# Designing a minibinder against an Acidobacteriaceae cupin

The target is a Cupin 2 conserved barrel domain-containing protein from Acidobacteriaceae.

Target sequence: MSGFEENRHVANSHESMTRLPELANEVIRKNLADELEKLKDAESWQRETGRSSETIVKYPEFRIVLIRMKPGSYMSHHRAEGPISVHAVLGKIRVHLPDDRTEELVPGDLLAIERGLEHDVEALEECAFLLTIAWPEATAPDHA

Starting binder sequence: SKTIQERIEEEYDFFVRQLEREAKELLPTLSYKEVRKILEERARRFKRDLLRKFGKAAAAYVDDLDFLVDEIMNKFQ

A model of the two together, with the target as the first chain:
């Protein structure tokens, strides 16, 4: 395992990982109902955007983010450089895909989206979803 | 010499430190919402700079910037 936080690769170069080391523990367990309540408590300061997020896992090649959105909110996303999954946890969302395709997700639904495919997420009601993002080559050195 | 990934990581880590420092400096005098807006503008600009300099090689860091401001601001709640 290439654990950024367990190696002192370069002085100060891993300050962000040192800043939130618990997001890169070897094993991470979270209860999503508990995490959603924390996001609900913080929602008052995000009235302008209509969404809030909490990063749950932050490995060099892998992220898991819990996102909560108010009704009618829209999360425009370009094209993730790695594959993603969208796992609906609360409420109803609509994922917009190329060629006017849409997928409506309710709690328990999971949608996987290949790298490079554009997508937007629309909150059809108060909702929450788990976003997982992977970059399989994040730890591989580039050819110098 | 440094790999491209090492160069990107150095710029990213420096940016994160600067952003956290700026948030800490602004919060005593500006509202939470005002500080958040400033940090979001900083992050958007940095995202463009990384893409311009490094392209797809910066993919993980570019994607991470979408959530960085939430991580920083949540620390100060």
């Amino acid at each position: 395992m290439s654990g950024f936080e367990e190696n002192r690769h370069v002085a100060n170069s891993h300050e962000s990982m040192t800043r939130l080391p618990e997001l890169a523990n070897e094993v991470i367990r979270k209860n999503l109902a508990d995490e959603l309540e924390k996001l609900k408590d913080a929602e008052s300061w995000q009235r302008e955007t209509g969404r809030s997020s909490e990063t749950i896992v932050k490995y060099p090649e892998f992220r898991i983010v819990l996102i909560r959105m108010k009704p009618g909110s829209y999360m425009s996303h370009h094209r993730a450089e790695g594959p993603i999954s969208v796992h609906a946890v609360l409420g109803k969302i609509r994922v917009h895909l190329p060629d006017d395709r849409t997928e409506e997700l309710v709690p328990g639904d999971l949608l996987a989206i290949e790298r490079g495919l554009e997508h937007d997420v629309e909150a059809l009601e108060e909702c929450a979803f788990l976003l997982t993002i992977a970059w399989p080559e994040a730890t591989a050195p580039d050819h110098a | 010499s440094k790999t491209i990934q090492e160069r990107i990581e150095e710029e990213y880590d420096f940016f994160v430190r600067q952003l956290e420092r700026e948030a800490k400096e602004l919060l005593p005098t500006l509202s939470y919402k005002e500080v958040r807006k400033i940090l979001e503008e900083r992050a958007r600009r940095f995202k463009r700079d990384l893409l311009r300099k490094f392209g797809k090689a910066a993919a993980a860091y570019v994607d991470d910037l979408d959530f960085l401001v939430d991580e920083i601001m949540n620390k100060f709640q």

The structures and effects described here come from a structural model, so they are plausible predictions that no experiment has checked.

## Helices 1 and 3

What does Asp66→Gln do in the binder's third helix? It is computed to be unfavorable, and the starting design stays. Asp66 has no lasting contact with the target, yet with a neutral amide in its place the binder cannot be positioned reliably. The contacts offer no explanation.

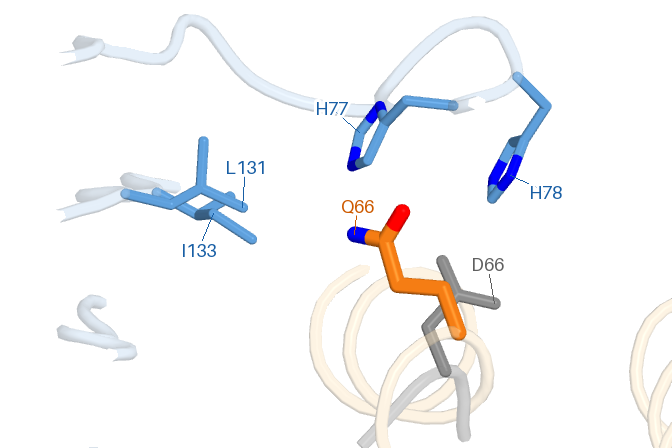
Binder Asp66→Gln near target His77, His78, Leu131 and Ile133, with the old side chain gray, the new one orange and target residues blue. Here and below, any dashes link polar atoms that lie close in one sampled model; the text follows the consensus of the predictions, so the two can differ.

How does the binder fare with Glu9→Asp, Lys56→Leu and Tyr61→Phe together? This variant is expected to reduce affinity and is dropped. Beforehand, Glu9 rests against target His14, Lys56 grazes target Glu81, and Tyr61 has no regular partner. Afterward the binding position is uncertain, and no single substitution can be blamed.

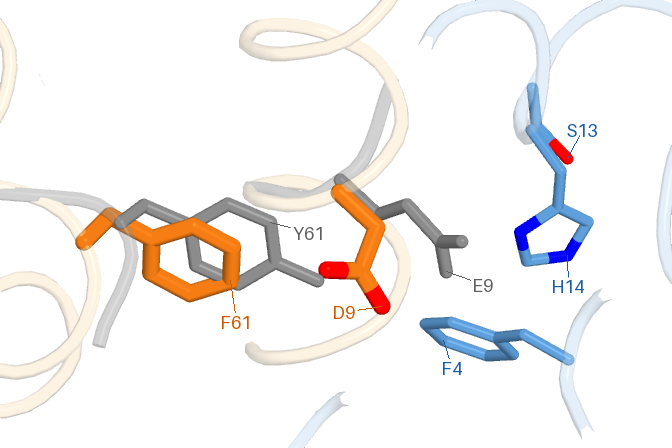
Glu9→Asp and Tyr61→Phe laid onto the earlier pose, with target Phe4, Ser13 and His14.

What about Asp63→Phe in helix 3? It is predicted to be advantageous and gives the best design so far. Asp63 touches and hydrogen-bonds to target Trp135. Phenylalanine gives up that bond but lies against target Arg63, Val65, Leu131, Ile133 and Trp135. This largely nonpolar patch probably suits an aromatic ring better than a carboxylate, enough to offset binder Glu71 losing its links to target Thr55 and Lys58.

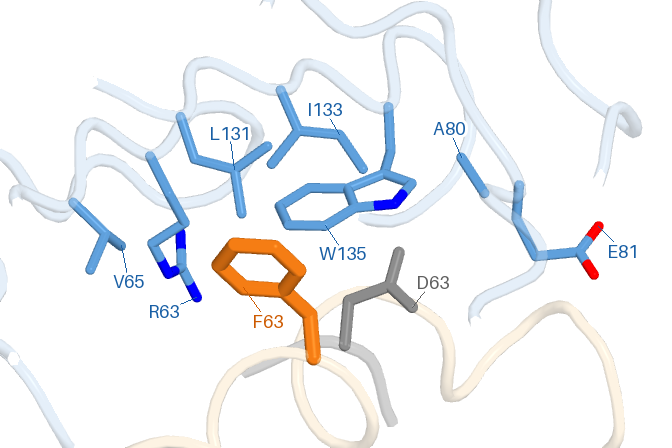
Asp63→Phe among target Arg63, Val65, Leu131, Ile133 and Trp135.

Does Ile8→Ala in helix 1 matter? It is computed to be favorable and is carried forward. Neither side chain holds a contact with the target, but the binder shifts and its Asp70 settles against target Ser53. Any benefit seems indirect.

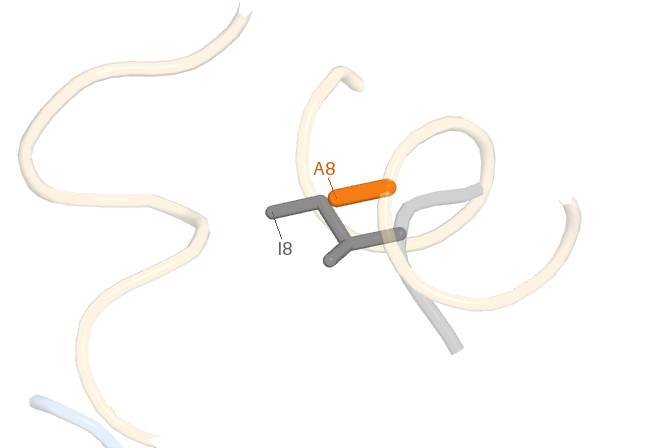
Ile8→Ala, with no target residue close enough to draw.

## Around target Trp135 and the Glu43–Arg47 stretch

What comes of combining Thr3→Ser, Tyr32→His and Ala60→Pro? The variant is expected to enhance affinity and becomes the best design so far. Binder position 3 has no steady partner either way, and proline touches target Trp135 as alanine did. In helix 2, Tyr32 lay against target Trp45, whereas histidine only brushes target Glu43.

The binder also moves, giving up contacts with target Trp45 and Glu48, while its Arg36 gains a salt bridge to target Glu43 and lies against target Arg47 despite their like charges. That rearrangement may help, but the credit belongs to the group.

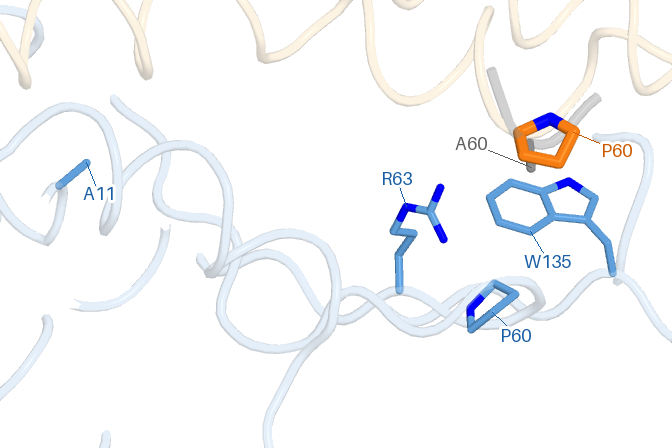
Ala60→Pro with target Ala11, Pro60, Arg63 and Trp135.

How do Arg36→His, Phe67→Leu and Glu71→Asn perform together? They are computed to be unfavorable and are not kept. His36 touches target Thr49 in place of arginine's partners, Glu43, Ser44 and Arg47. Phe67 spans target Ser53, Val65 and Ile67, but leucine reaches only Val65. Asn71 adds a hydrogen bond to target Ser53 where glutamate had no stable contact. The lost salt bridge and reduced nonpolar coverage are both plausible costs.

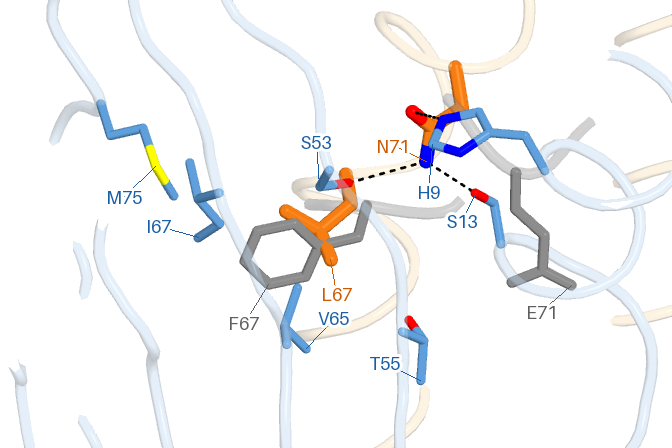
Phe67→Leu and Glu71→Asn near target Ser53, Thr55, Val65 and Ile67.

What follows from Lys47→Glu in the binder's second helix? This charge reversal is predicted to be damaging and is discarded. Lysine only skims target His78, and glutamate finds no partner. The binder shifts, however, and its Arg36 separates from target Glu43 and Arg47, which may be the real cost.

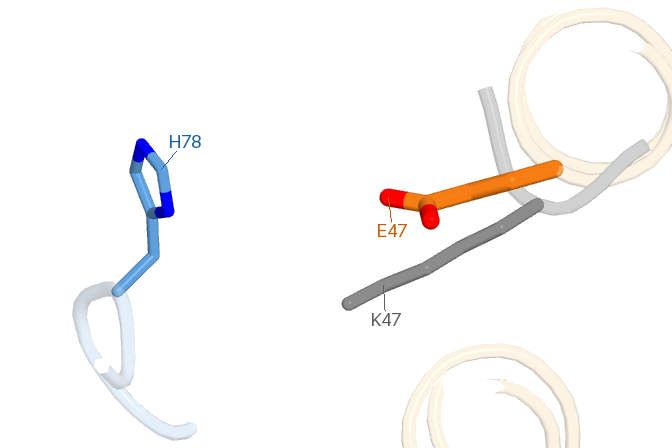
Binder Lys47→Glu beside target His78.

## Helix 1 and the contacts along helices 2 and 3

Does Phe14→Ala in helix 1 change anything? It is predicted to be tolerated, with no clear gain, so Phe14 stays. Neither residue engages the target consistently, and losing a contact between binder Gln77 and target Glu43 appears to matter little.

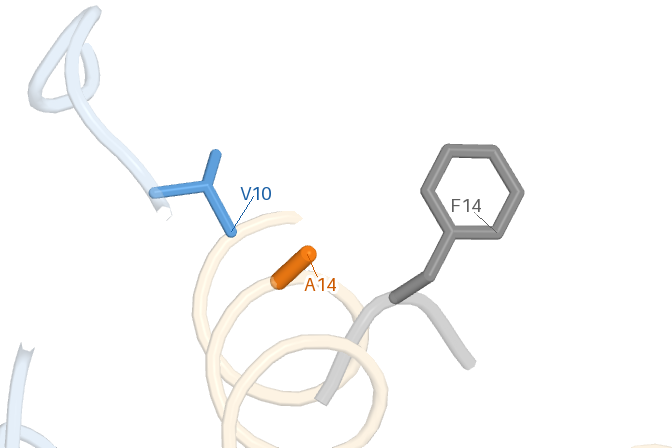
Phe14→Ala near target Val10.

What happens with Pro60→Glu, Asp66→Glu and Asp70→Arg, all in helix 3? The variant is expected to reduce affinity sharply and is dropped. Beforehand, binder Pro60 touches target Trp135, the backbone of Asp66 hydrogen-bonds to target Arg51, and Asp70 touches target Ser44 and hydrogen-bonds to Ser53. Afterward no dependable placement emerges. A long, positive arginine seems a poor substitute for a short hydrogen-bond acceptor at position 70, though its effect is not isolated.

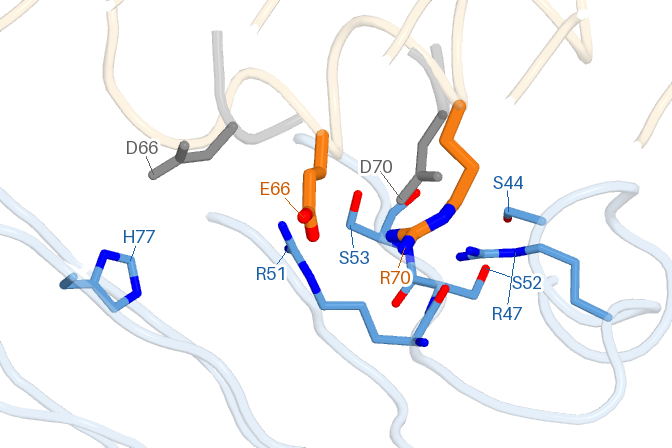
Asp70→Arg and Asp66→Glu laid onto the earlier pose, near target Ser44, Arg47, Arg51 and Ser53.

How about Glu22→Gln in helix 1? It is computed to be neutral and is not adopted. Neither side chain has a regular target partner, so the charge here probably contributes little.

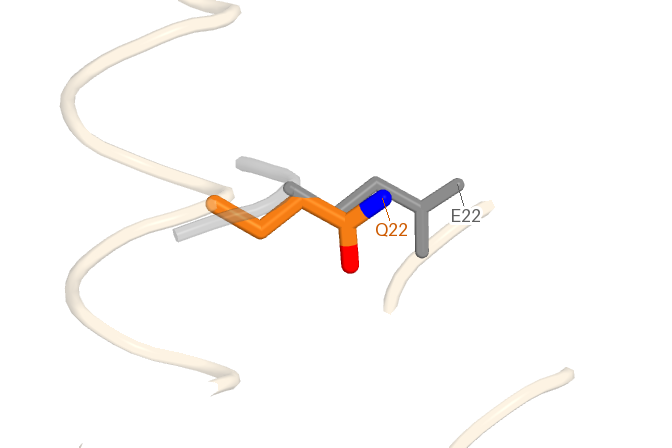
Glu22→Gln, with no target residue within drawing range.

What is the effect of Arg36→Asn alone? It is predicted to be damaging, so arginine stays. Asparagine hydrogen-bonds to target Arg47 but cannot replace the salt bridge to target Glu43. The binder shifts, gaining helix 1 contacts while its Pro60 leaves target Trp135 and its Phe63 leaves target Val65. Along with the histidine variant, this suggests that a long, positive side chain here helps hold the binder in place.

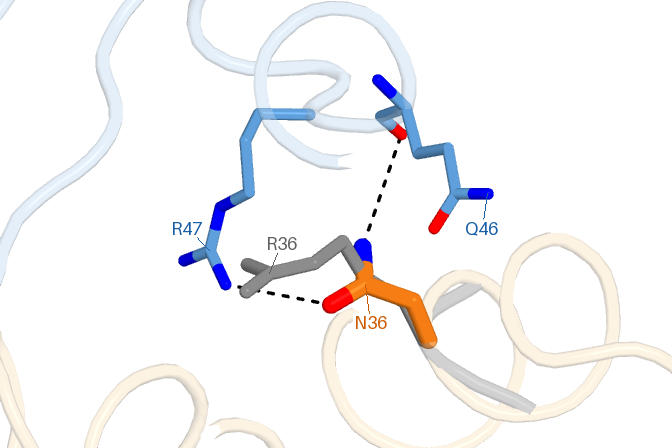
Arg36→Asn with target Gln46 and Arg47, the old binder laid onto the new pose.

And Ser3→Lys, near the binder's N-terminus? It is expected to leave affinity about the same, and serine remains. Neither residue forms a persistent target contact, so the added charge apparently goes unused.

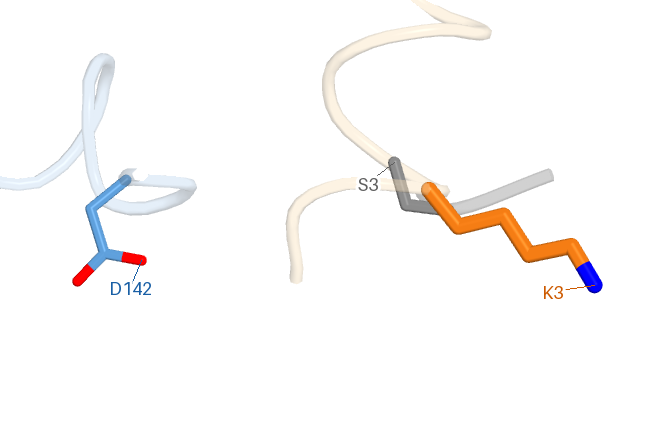
Ser3→Lys near target Asp142.

What do Lys56→His, Ala59→Met and Phe67→Ile do to helix 3? They are computed to be strongly unfavorable and are discarded. Lys56 and Ala59 both touch target Glu81. In the shifted variant, His56 instead hydrogen-bonds to target Arg79, and Met59 meets target His77 and Glu118. The binder's Ile67 keeps target Ser53 and Val65 but, like leucine earlier, misses target Ile67. Binder Arg36 also loses its salt bridge. The new contacts seem to come at the expense of better ones, though the substitutions cannot be judged separately.

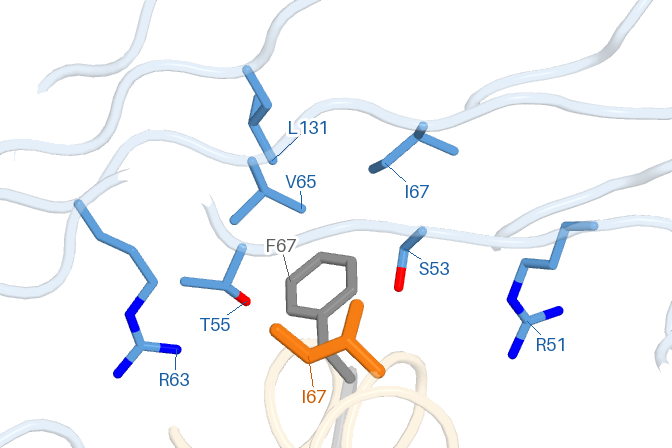
Binder Phe67→Ile with target Ser53, Val65, Ile67 and their neighbors.

## Around target Arg19, Glu81 and Trp135

How does the combination of Asp13→Glu, Val16→Ala and Asp66→Gln fare? It is predicted to be advantageous and becomes the best design so far. By this stage, binder Asp13 and Val16 have no steady target contacts. The longer Glu13 forms a salt bridge with target Lys58 and a hydrogen bond to the backbone of target Arg19, while Ala16 nestles against that arginine. As the binder shifts, its Arg17 bonds to the backbone of target Ser16 and Met17, and its Gln5 to that of target Pro60.

Gln66 simply retains the backbone bond to target Arg51, and on its own it was computed to be unfavorable in the starting design. Closer engagement of helix 1 is therefore the likelier explanation, although this is not tested separately.

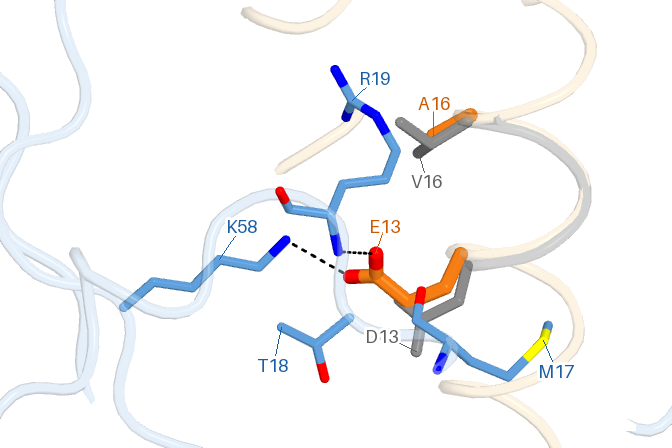
Asp13→Glu and Val16→Ala with target Met17, Thr18, Arg19 and Lys58, the old binder laid onto the new pose.

What does Glu71→Trp do in helix 3? It is expected to reduce affinity greatly and is dropped. Glu71 now forms a salt bridge with target Arg19 and touches target Leu20. With tryptophan, the binder's position becomes uncertain, perhaps because the bulky, neutral ring removes the charge pairing and crowds the site.

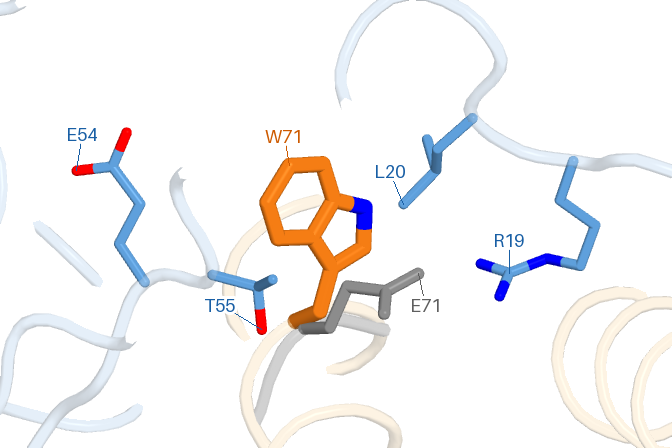
Glu71→Trp laid onto the earlier pose, with target Arg19, Leu20, Glu54 and Thr55.

Does Lys56→Arg make a difference? It is predicted to be tolerated without improving anything, so lysine stays. Lysine makes only glancing contact with target Glu81. Arginine forms a salt bridge with target Glu137 but also approaches the positive target Arg115, and binder Gln66 loses its bond to target Arg51. These effects may cancel.

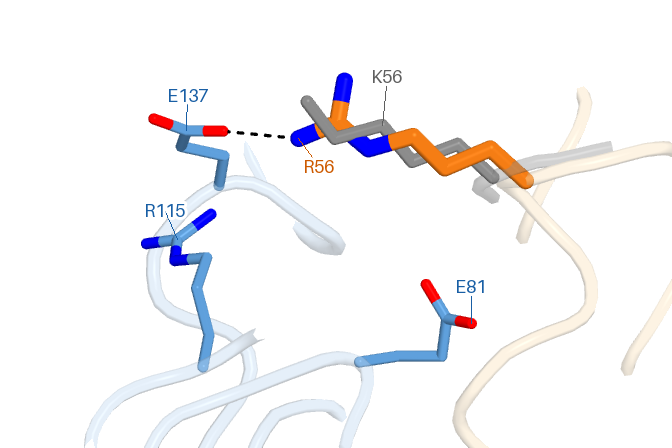
Lys56→Arg among target Glu81, Arg115 and Glu137.

What about Pro60→Asn in the binder? It is computed to be highly unfavorable, and proline is retained. Asparagine still touches target Trp135 and adds a hydrogen bond to the backbone of the target's own Pro60. However, binder Gln5 loses its bond to that same residue, and the links from binder Glu13 to target Lys58 and binder Arg17 to target Ser16 disappear. A polar side chain here may compete with Gln5 and unsettle helix 1.

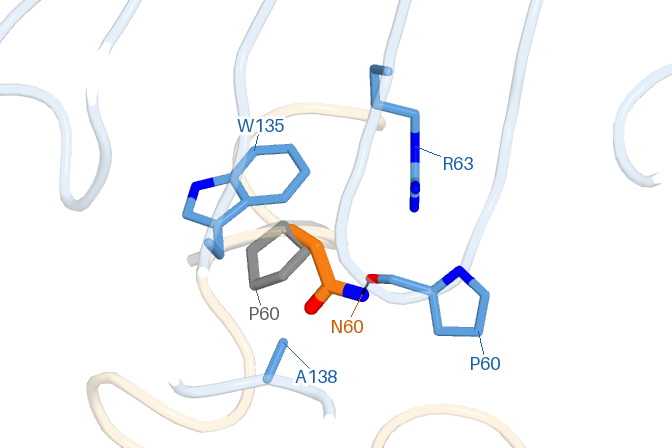
Binder Pro60→Asn with target Pro60, Arg63, Trp135 and Ala138.

## The whole interface

The best design overall carries Thr3→Ser, Ile8→Ala, Asp13→Glu, Val16→Ala, Tyr32→His, Ala60→Pro, Asp63→Phe and Asp66→Gln. It is predicted to be far better than the starting design, with a confidently modelled interface.

Final binder sequence: SKSIQERAEEEYEFFARQLEREAKELLPTLSHKEVRKILEERARRFKRDLLRKFGKAAAPYVFDLQFLVDEIMNKFQ

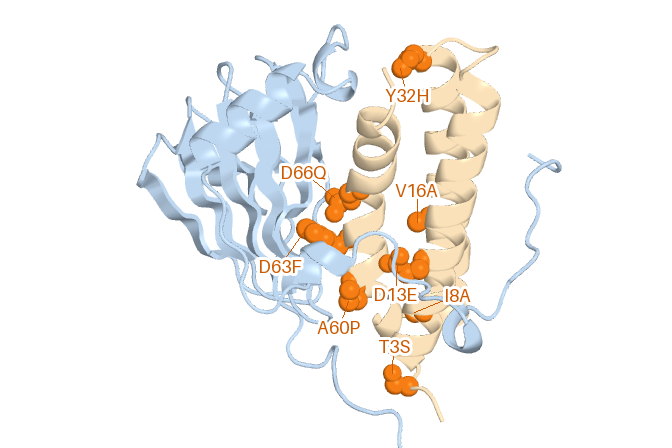
The final complex, with the target pale blue, the binder pale orange and side chains that differ from the start as orange spheres.

The predictions favor an aromatic center on helix 3. Binder Phe63, the best-supported substitution at the interface, covers target Val65, Leu131, Ile133 and Trp135, while binder Phe67 covers target Val65, Ile67 and Met75. Compact, nonpolar residues at binder positions 59 and 60 sit against target Glu81 and Trp135.

Around that center, the predictions favor complementary charges and hydrogen bonds. Binder Glu13 and Asp64 pair with target Lys58, and Asp64 also with target Arg63. Binder Glu20 and Glu71 pair with target Arg19, which also rests against the small Ala16. Binder Arg36 reaches target Glu43, and binder Asp70 links target Arg47 and Ser53. Binder Gln5, Arg17 and Asn74 add hydrogen bonds to the target's backbone.

The models argue against asparagine at binder position 36 or 60, glutamate at 47 and tryptophan at 71. More tentatively, since these come only from combined substitutions, they also disfavor aliphatic replacements for Phe67 and arginine at position 70.